Shaping a minibinder against a winged helix-turn-helix regulator

A tyrosine on a strand, offering both an aromatic ring and a hydroxyl group, marks the site on this target, a winged helix-turn-helix transcriptional regulator from Hoeflea. None of these binders has been made or assayed, so every structure and outcome is a prediction.

Target sequence: MAGPPIAETLTALIGDRAYLALVEHYGGTRLYVPRSAGLSDLPGQIGEAAAGKLASAYGGEYIKVPLDRERRASHYRNNRLSNAEIARRLGITESGVERLFKRVRKAADDDQLSLL

Starting binder, 93 residues: SKESEKLDKELDEVGKKVEELEKTFEKLEKDKKASAKDFGDYKKELKKLGRRLQKLGMRIQEDEDHERKSSKFVKQLDELHMKASAMYKKAKQ

Folding the sequences together gives this model.
């Protein structure tokens, strides 16, 4: 049985800001979550409270951290970063940022189904 | 692949260091003169190895053997850290 997407589960667990910090550090990789926060740099990277919650939920396990460029890009846009700044933070070109936002808009438009 | 072989070798080295740290803890447990500082320094060594495991974990790509070894070593380090923390507190009073 499929559960909620890992991004939603992590966001609910550690909050939006800590989740974004997590994907900035580890997006697209496997993260070993030690039970002991003292064994990792996570407290300094995502905050002590968030690191503690990860350790409680996933201690001794691997998690696959989403890359989540779309959510990161949206967050940076909401904080008024330019496409050039967003591109630098995501490690892609400005054209890549433009294409990313076009995909985001198209997905939103497609979700608005016409009544038959 | 060459990256998979490099990861194997590095994980084997980590495994040897875990064994060394287990033996070091056994010696510290038996040493009546071991101080809180000794257990604190030991915990710092555990953290160094934990960081190394984290960097290796970021390189693992859908290899069940590598994932299993890494998870096992993390669990072993967690146990050592818990035991060392208890001894640290005891040594401080």
């Amino acid at each position: 049985m499929a559960g909620p997407p890992i991004a939603e589960t992590l966001t609910a667990l550690i909050g939006d800001r800590a989740y974004l910090a997590l994907v900035e550090h580890y997006g697209g990789t496997r993260l070993y979550v030690p039970r002991s926060a003292g064994l990792s740099d996570l407290p300094g990277q995502i905050g002590e409270a968030a690191a503690g919650k990860l350790a409680s939920a996933y201690g001794g396990e691997y998690i696959k951290v989403p890359l989540d460029r779309e959510r990161r890009a949206s967050h940076y846009r909401n904080n008024r970063l330019s496409n050039a700044e967003i591109a630098r933070r995501l490690g892609i070109t400005e054209s890549g940022v433009e294409r990313l936002f076009k995909r985001v808009r198209k997905a939103a438009d497609d979700d608005q189904l016409s009544l038959l | 692949s060459k990256e998979s072989e490099k990861l194997d070798k590095e994980l084997d080295e980590v495994g040897k260091k875990v064994e060394e740290l287990e033996k070091t803890f056994e010696k510290l447990e038996k040493d009546k003169k071991a101080s809180a500082k000794d257990f604190g320094d030991y915990k710092k060594e555990l953290k160094k190895l934990g960081r190394r495991l984290q960097k290796l974990g970021m390189r693992i790509q859908e290899d069940e053997d590598h994932e299993r070894k890494s998870s096992k070593f993390v669990k072993q380090l967690d146990e050592l850290h818990m035991k060392a923390s208890a001894m640290y507190k005891k040594a401080k009073q």

That tyrosine is target Y32. The binder's helix 3 lies across it and the target stretch from P34 to L39, while helix 2 reaches target Y26, L39 and D41. Each candidate makes one substitution in the current lead, which at first is the starting binder.

What does V74A do in helix 3? It is predicted to impair binding. Valine rests against target Y32 and P34, whereas alanine holds no lasting contact, probably because it is too short. The binder shifts, and helix 2 loses touch with target Y26. Valine stays.

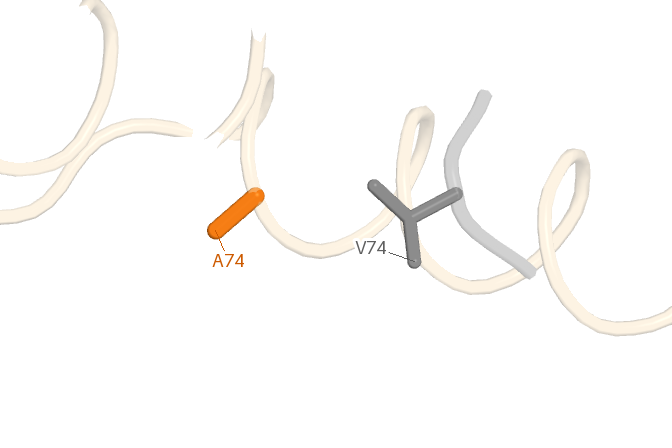
V74A, with the old binder overlaid on the new placement, the old side chain gray and the new orange; target residues, blue in close-ups, are too distant to appear here. These views use one predicted model apiece and draw its polar contacts as dashes; the text follows the consensus of the predictions, so the two can differ.

How does E67N, also in helix 3, fare? It is predicted to be strongly deleterious. Glutamate forms a salt bridge with target R30 and leans on Y62; with asparagine, the binder cannot be placed reliably. Lost charge or shorter reach may be responsible, and glutamate is retained.

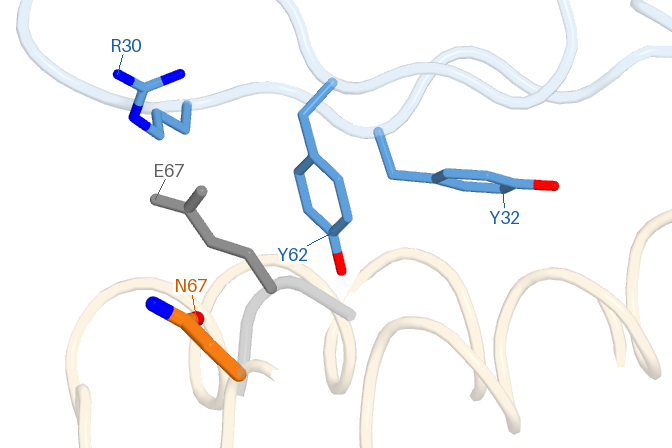
E67N with target R30, Y32 and Y62.

Does Q76E change anything? This helix 3 substitution is predicted to be neutral. Neither side chain keeps contact with the target, so the added charge presumably has little to act on. It is not carried forward.

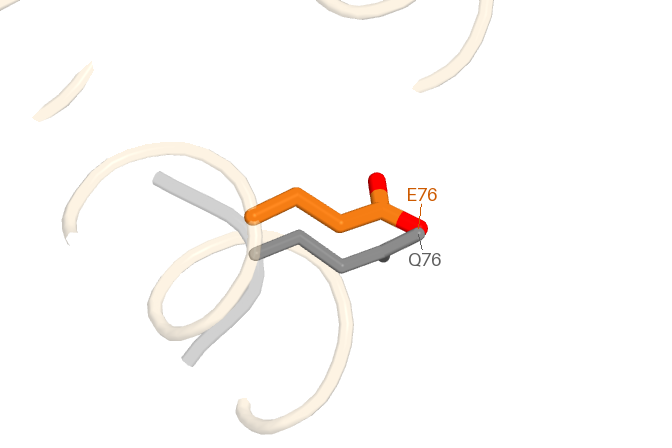
Q76E, with no target residue near enough to draw.

What about D78N in helix 3? The candidate is a far poorer predicted binder. Aspartate sits against target P34 and R35, hydrogen bonding to the backbone of R35 and S36 and to the S36 side chain. Asparagine yields no dependable complex and is dropped. The two are similar in size, suggesting that this loop prefers a charged hydrogen bond acceptor.

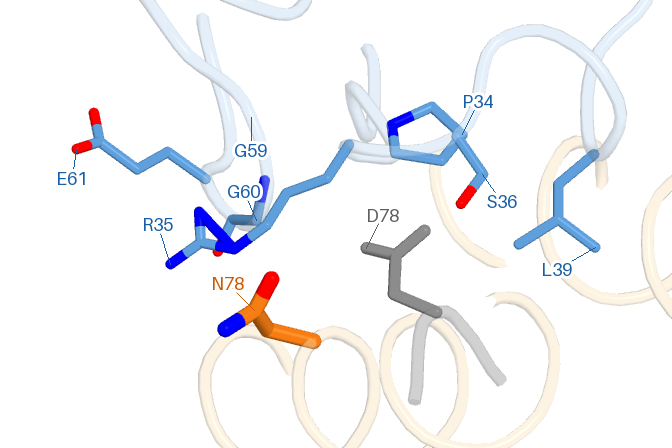
D78N overlaid on the earlier complex, with target P34, R35, S36 and L39.

How does the binder's loop take I60Y? It is predicted to be tolerated, without gain. Isoleucine's backbone hydrogen bonds to target R30, while tyrosine only grazes target Y62. The binder shifts, and its Q54 trades target Y26, L31 and Y32 for P34 and D41, perhaps an even exchange. The current lead stands.

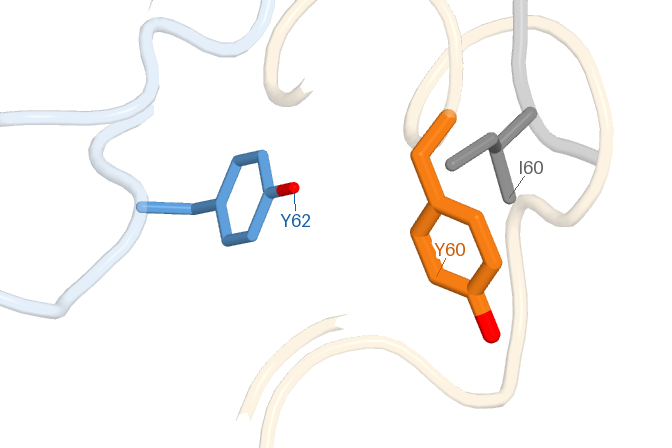
I60Y near target Y62, with the old binder overlaid on the new placement.

What follows from G50H in helix 2? It is predicted to improve binding. Glycine hardly reaches target L39, whereas histidine lies against L39 and S40, plausibly filling empty space. Binder K47 moves from target L39 into a salt bridge with D41, and binder K75 meets target Y32. Target R30 loses its bonds to binder I60 and E67, so that salt bridge appears dispensable here. This candidate becomes the current lead.

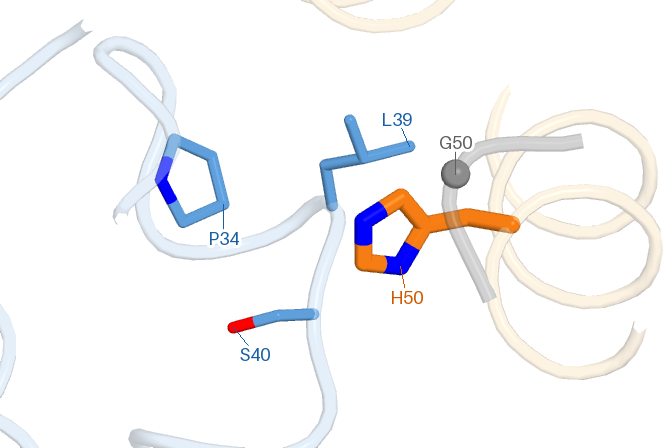
G50H with target P34, L39 and S40.

What happens when K47E reverses a charge in helix 2? The candidate is predicted to bind much worse. Lysine pairs with target D41, but glutamate leaves the binder without a credible placement, probably because the two acids repel. Lysine stays.

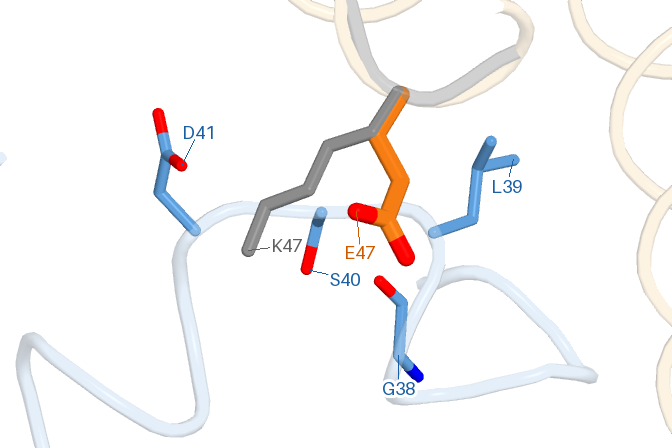
K47E overlaid on the earlier complex, with target G38, L39, S40 and D41.

And Q54D, further along that helix? It is predicted to be severely damaging. Glutamine rests on target Y26 in the current lead, and no reliable arrangement emerges with aspartate. A shorter, charged side chain may be a poor partner for the aromatic ring, and it is not kept.

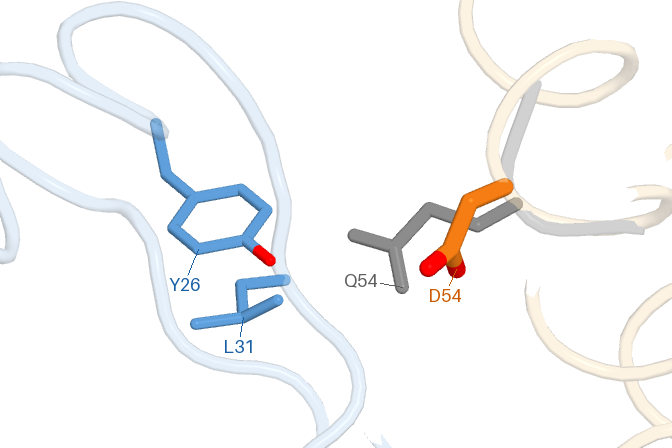
Q54D overlaid on the earlier complex, with target Y26 and L31.

How does the longer acid of D78E compare? It makes a poorer predicted binder. In the current lead, aspartate touches target Y32, P34, R35 and L39, with hydrogen bonds to Y32 and the backbone of R35 and S36. Glutamate gains a salt bridge with R35 but gives up Y32, S36 and L39. Length seems to matter alongside charge, and aspartate remains.

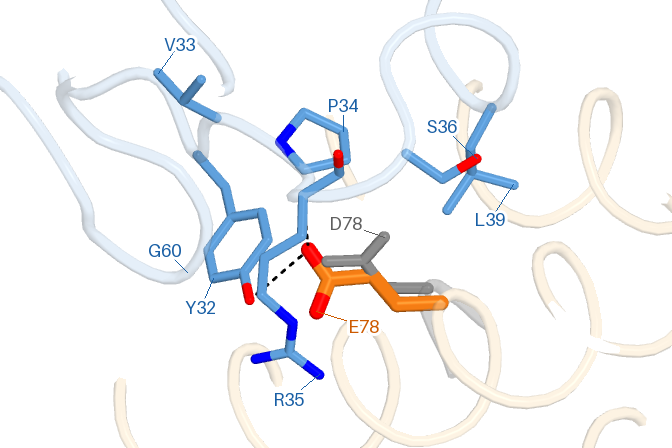
D78E with target Y32, P34, R35, S36 and L39.

What comes of L46I in helix 2? It is predicted to be deleterious. Both isomers merely brush target L39, yet the binder shifts, separating its K47 from target D41 and its V74 from target Y32. Branching nearer the backbone may alter how the helix sits. Leucine is retained.

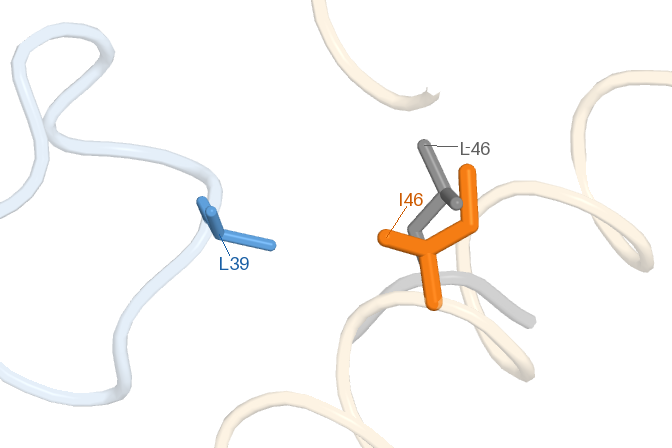
L46I with target L39.

What is the effect of M87E in helix 3? It is predicted to be beneficial. Neither methionine nor glutamate makes lasting contact with the target, so the contacts do not explain the gain. The current lead now carries G50H and M87E.

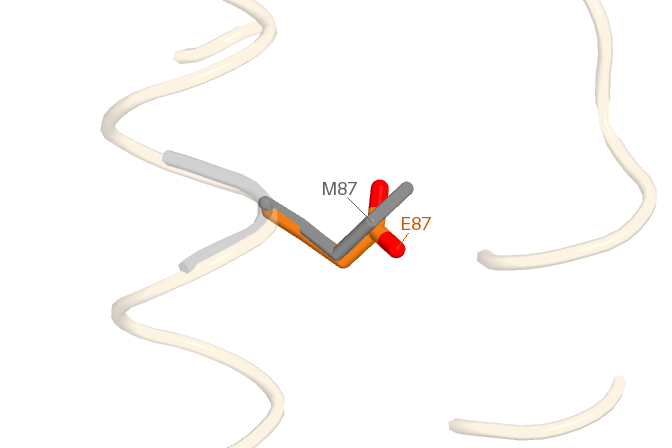
M87E, with no target residue within drawing range.

Does exchanging rings through H50F matter? The substitution is predicted to be neutral. Phenylalanine keeps histidine's contacts with target L39 and S40 and adds Y32 and P34, while binder L77 loses target L39. Either ring seems able to fill the space that glycine leaves open. Histidine stays.

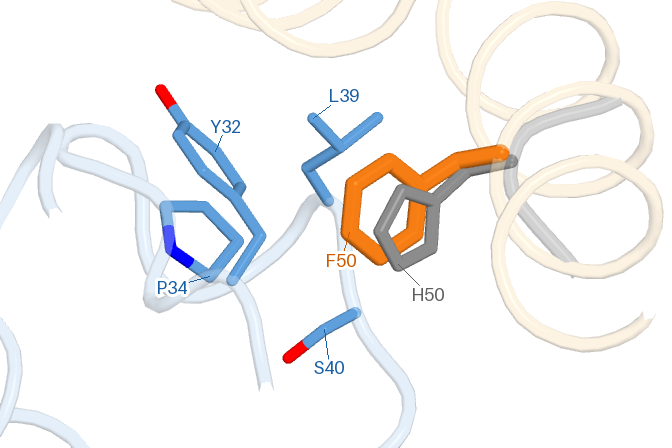
H50F with target Y32, P34, L39 and S40.

Where does M58Y in helix 2 leave the design? It is predicted to bind about as well. Methionine lies against target Y26, and tyrosine against T29 instead, so one contact may stand in for the other. The current lead is unchanged.

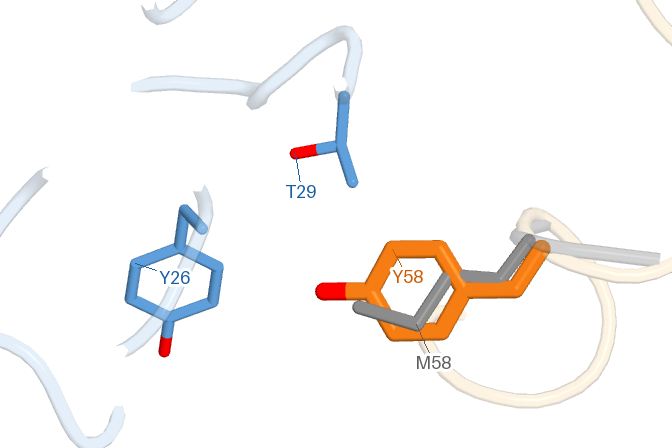
M58Y with target Y26 and T29.

How does helix 3 respond to L77Q? The substitution is predicted to impair binding greatly. Leucine makes a hydrophobic contact with target L39. With glutamine the binder sits differently, and the new residue touches target I63 and K64 and hydrogen bonds to the backbone of Y62 and K64. A polar group probably suits L39 poorly, and the candidate is set aside.

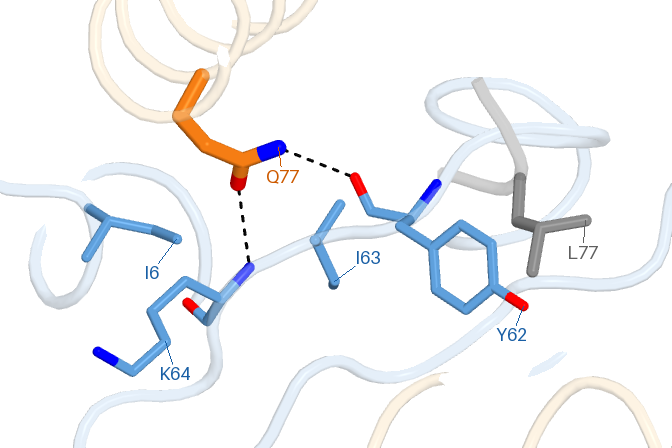
L77Q with target I6, Y62, I63 and K64, the old binder overlaid on the new placement.

What if the substitution is L77S? This candidate is predicted to bind far worse than the current lead. Where leucine meets target L39, serine gives no trustworthy complex. Both polar replacements point to a need for hydrophobic bulk, and leucine stays.

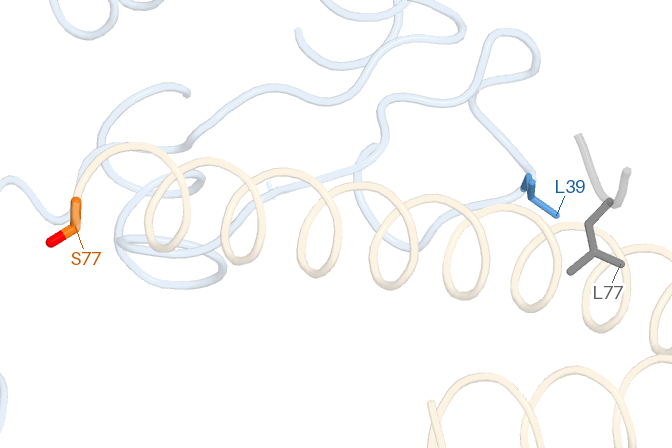
L77S overlaid on the earlier complex, with target L39.

What does E62D do in the binder's loop? It is predicted to make little difference. Neither acid engages the target steadily, which may be why length is unimportant here. It is not adopted.

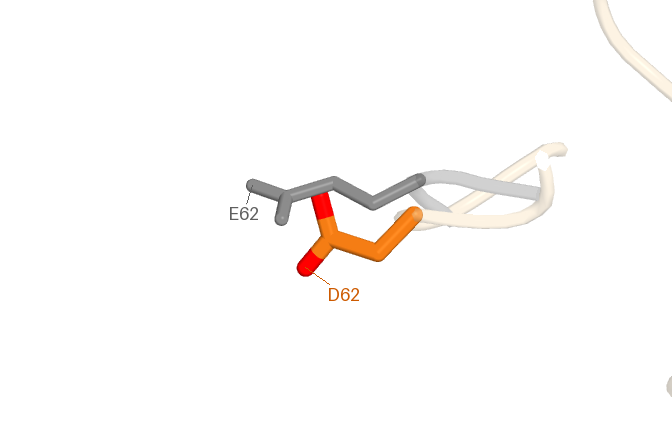
E62D, with no target residue close enough to show.

How does K47H fare? It is predicted to be tolerated, with no advantage. Lysine's salt bridge with target D41 gives way to a hydrogen bond, and histidine also touches target S40. A hydrogen bond donor apparently serves where glutamate does not. The current lead keeps lysine.

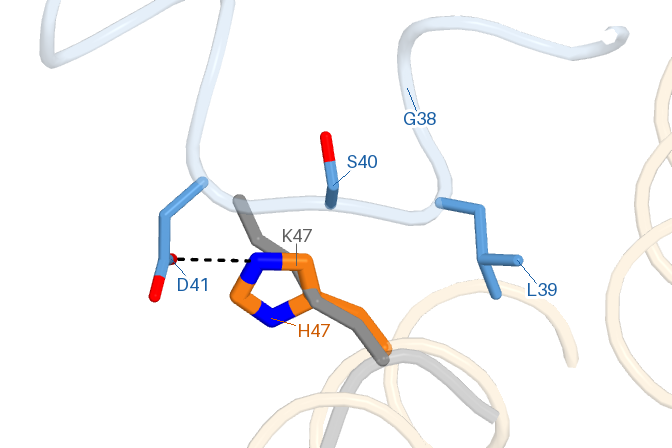
K47H with target G38, L39, S40 and D41.

What results from D78W? It is predicted to be highly damaging. Aspartate hydrogen bonds to target Y32 and the backbone of R35 and S36, whereas tryptophan leaves the binder's position uncertain. Its large ring cannot accept those bonds and probably crowds the loop. Aspartate stays.

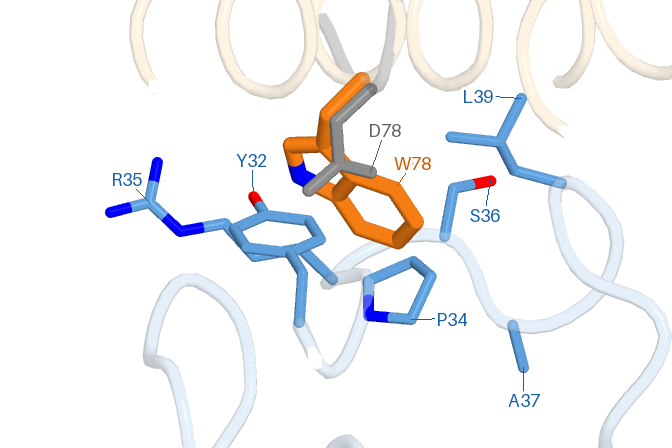
D78W overlaid on the earlier complex, with target Y32, P34, R35, S36 and L39.

The best design overall carries G50H and M87E. It is a far better predicted binder than the start, and its interface is modelled with confidence.

Final sequence: SKESEKLDKELDEVGKKVEELEKTFEKLEKDKKASAKDFGDYKKELKKLHRRLQKLGMRIQEDEDHERKSSKFVKQLDELHMKASAEYKKAKQ

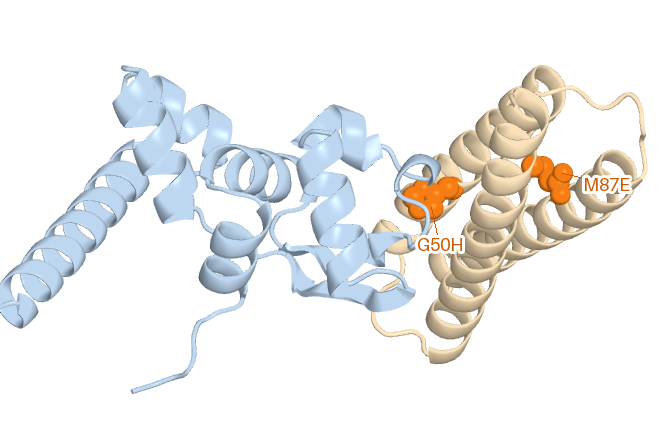
The final complex, with the target pale blue, the binder pale orange and the G50H and M87E side chains as orange spheres.

On the binder's helix 3, the predictions favor aspartate at 78, facing target Y32 and the backbone of R35 and S36; an amide, a longer acid and a bulky ring all do worse. They also favor hydrophobic side chains nearby, with valine at 74 against target Y32 and leucine at 77 against target L39. Binder S71, K75, H81 and M82 extend this face but are not varied. Glutamate is preferred to methionine at 87, for reasons the contacts leave open.

On helix 2, the predictions favor a ring at 50, histidine or phenylalanine, over target L39 and S40, and lysine or histidine at 47 to join binder R51 at target D41. They argue against acids at binder positions 47 and 54, polar residues at 77, alanine at 74, asparagine at 67 and isoleucine at 46. Binder positions 58, 60, 62 and 76 each accept the substitution tried, with little change in predicted binding.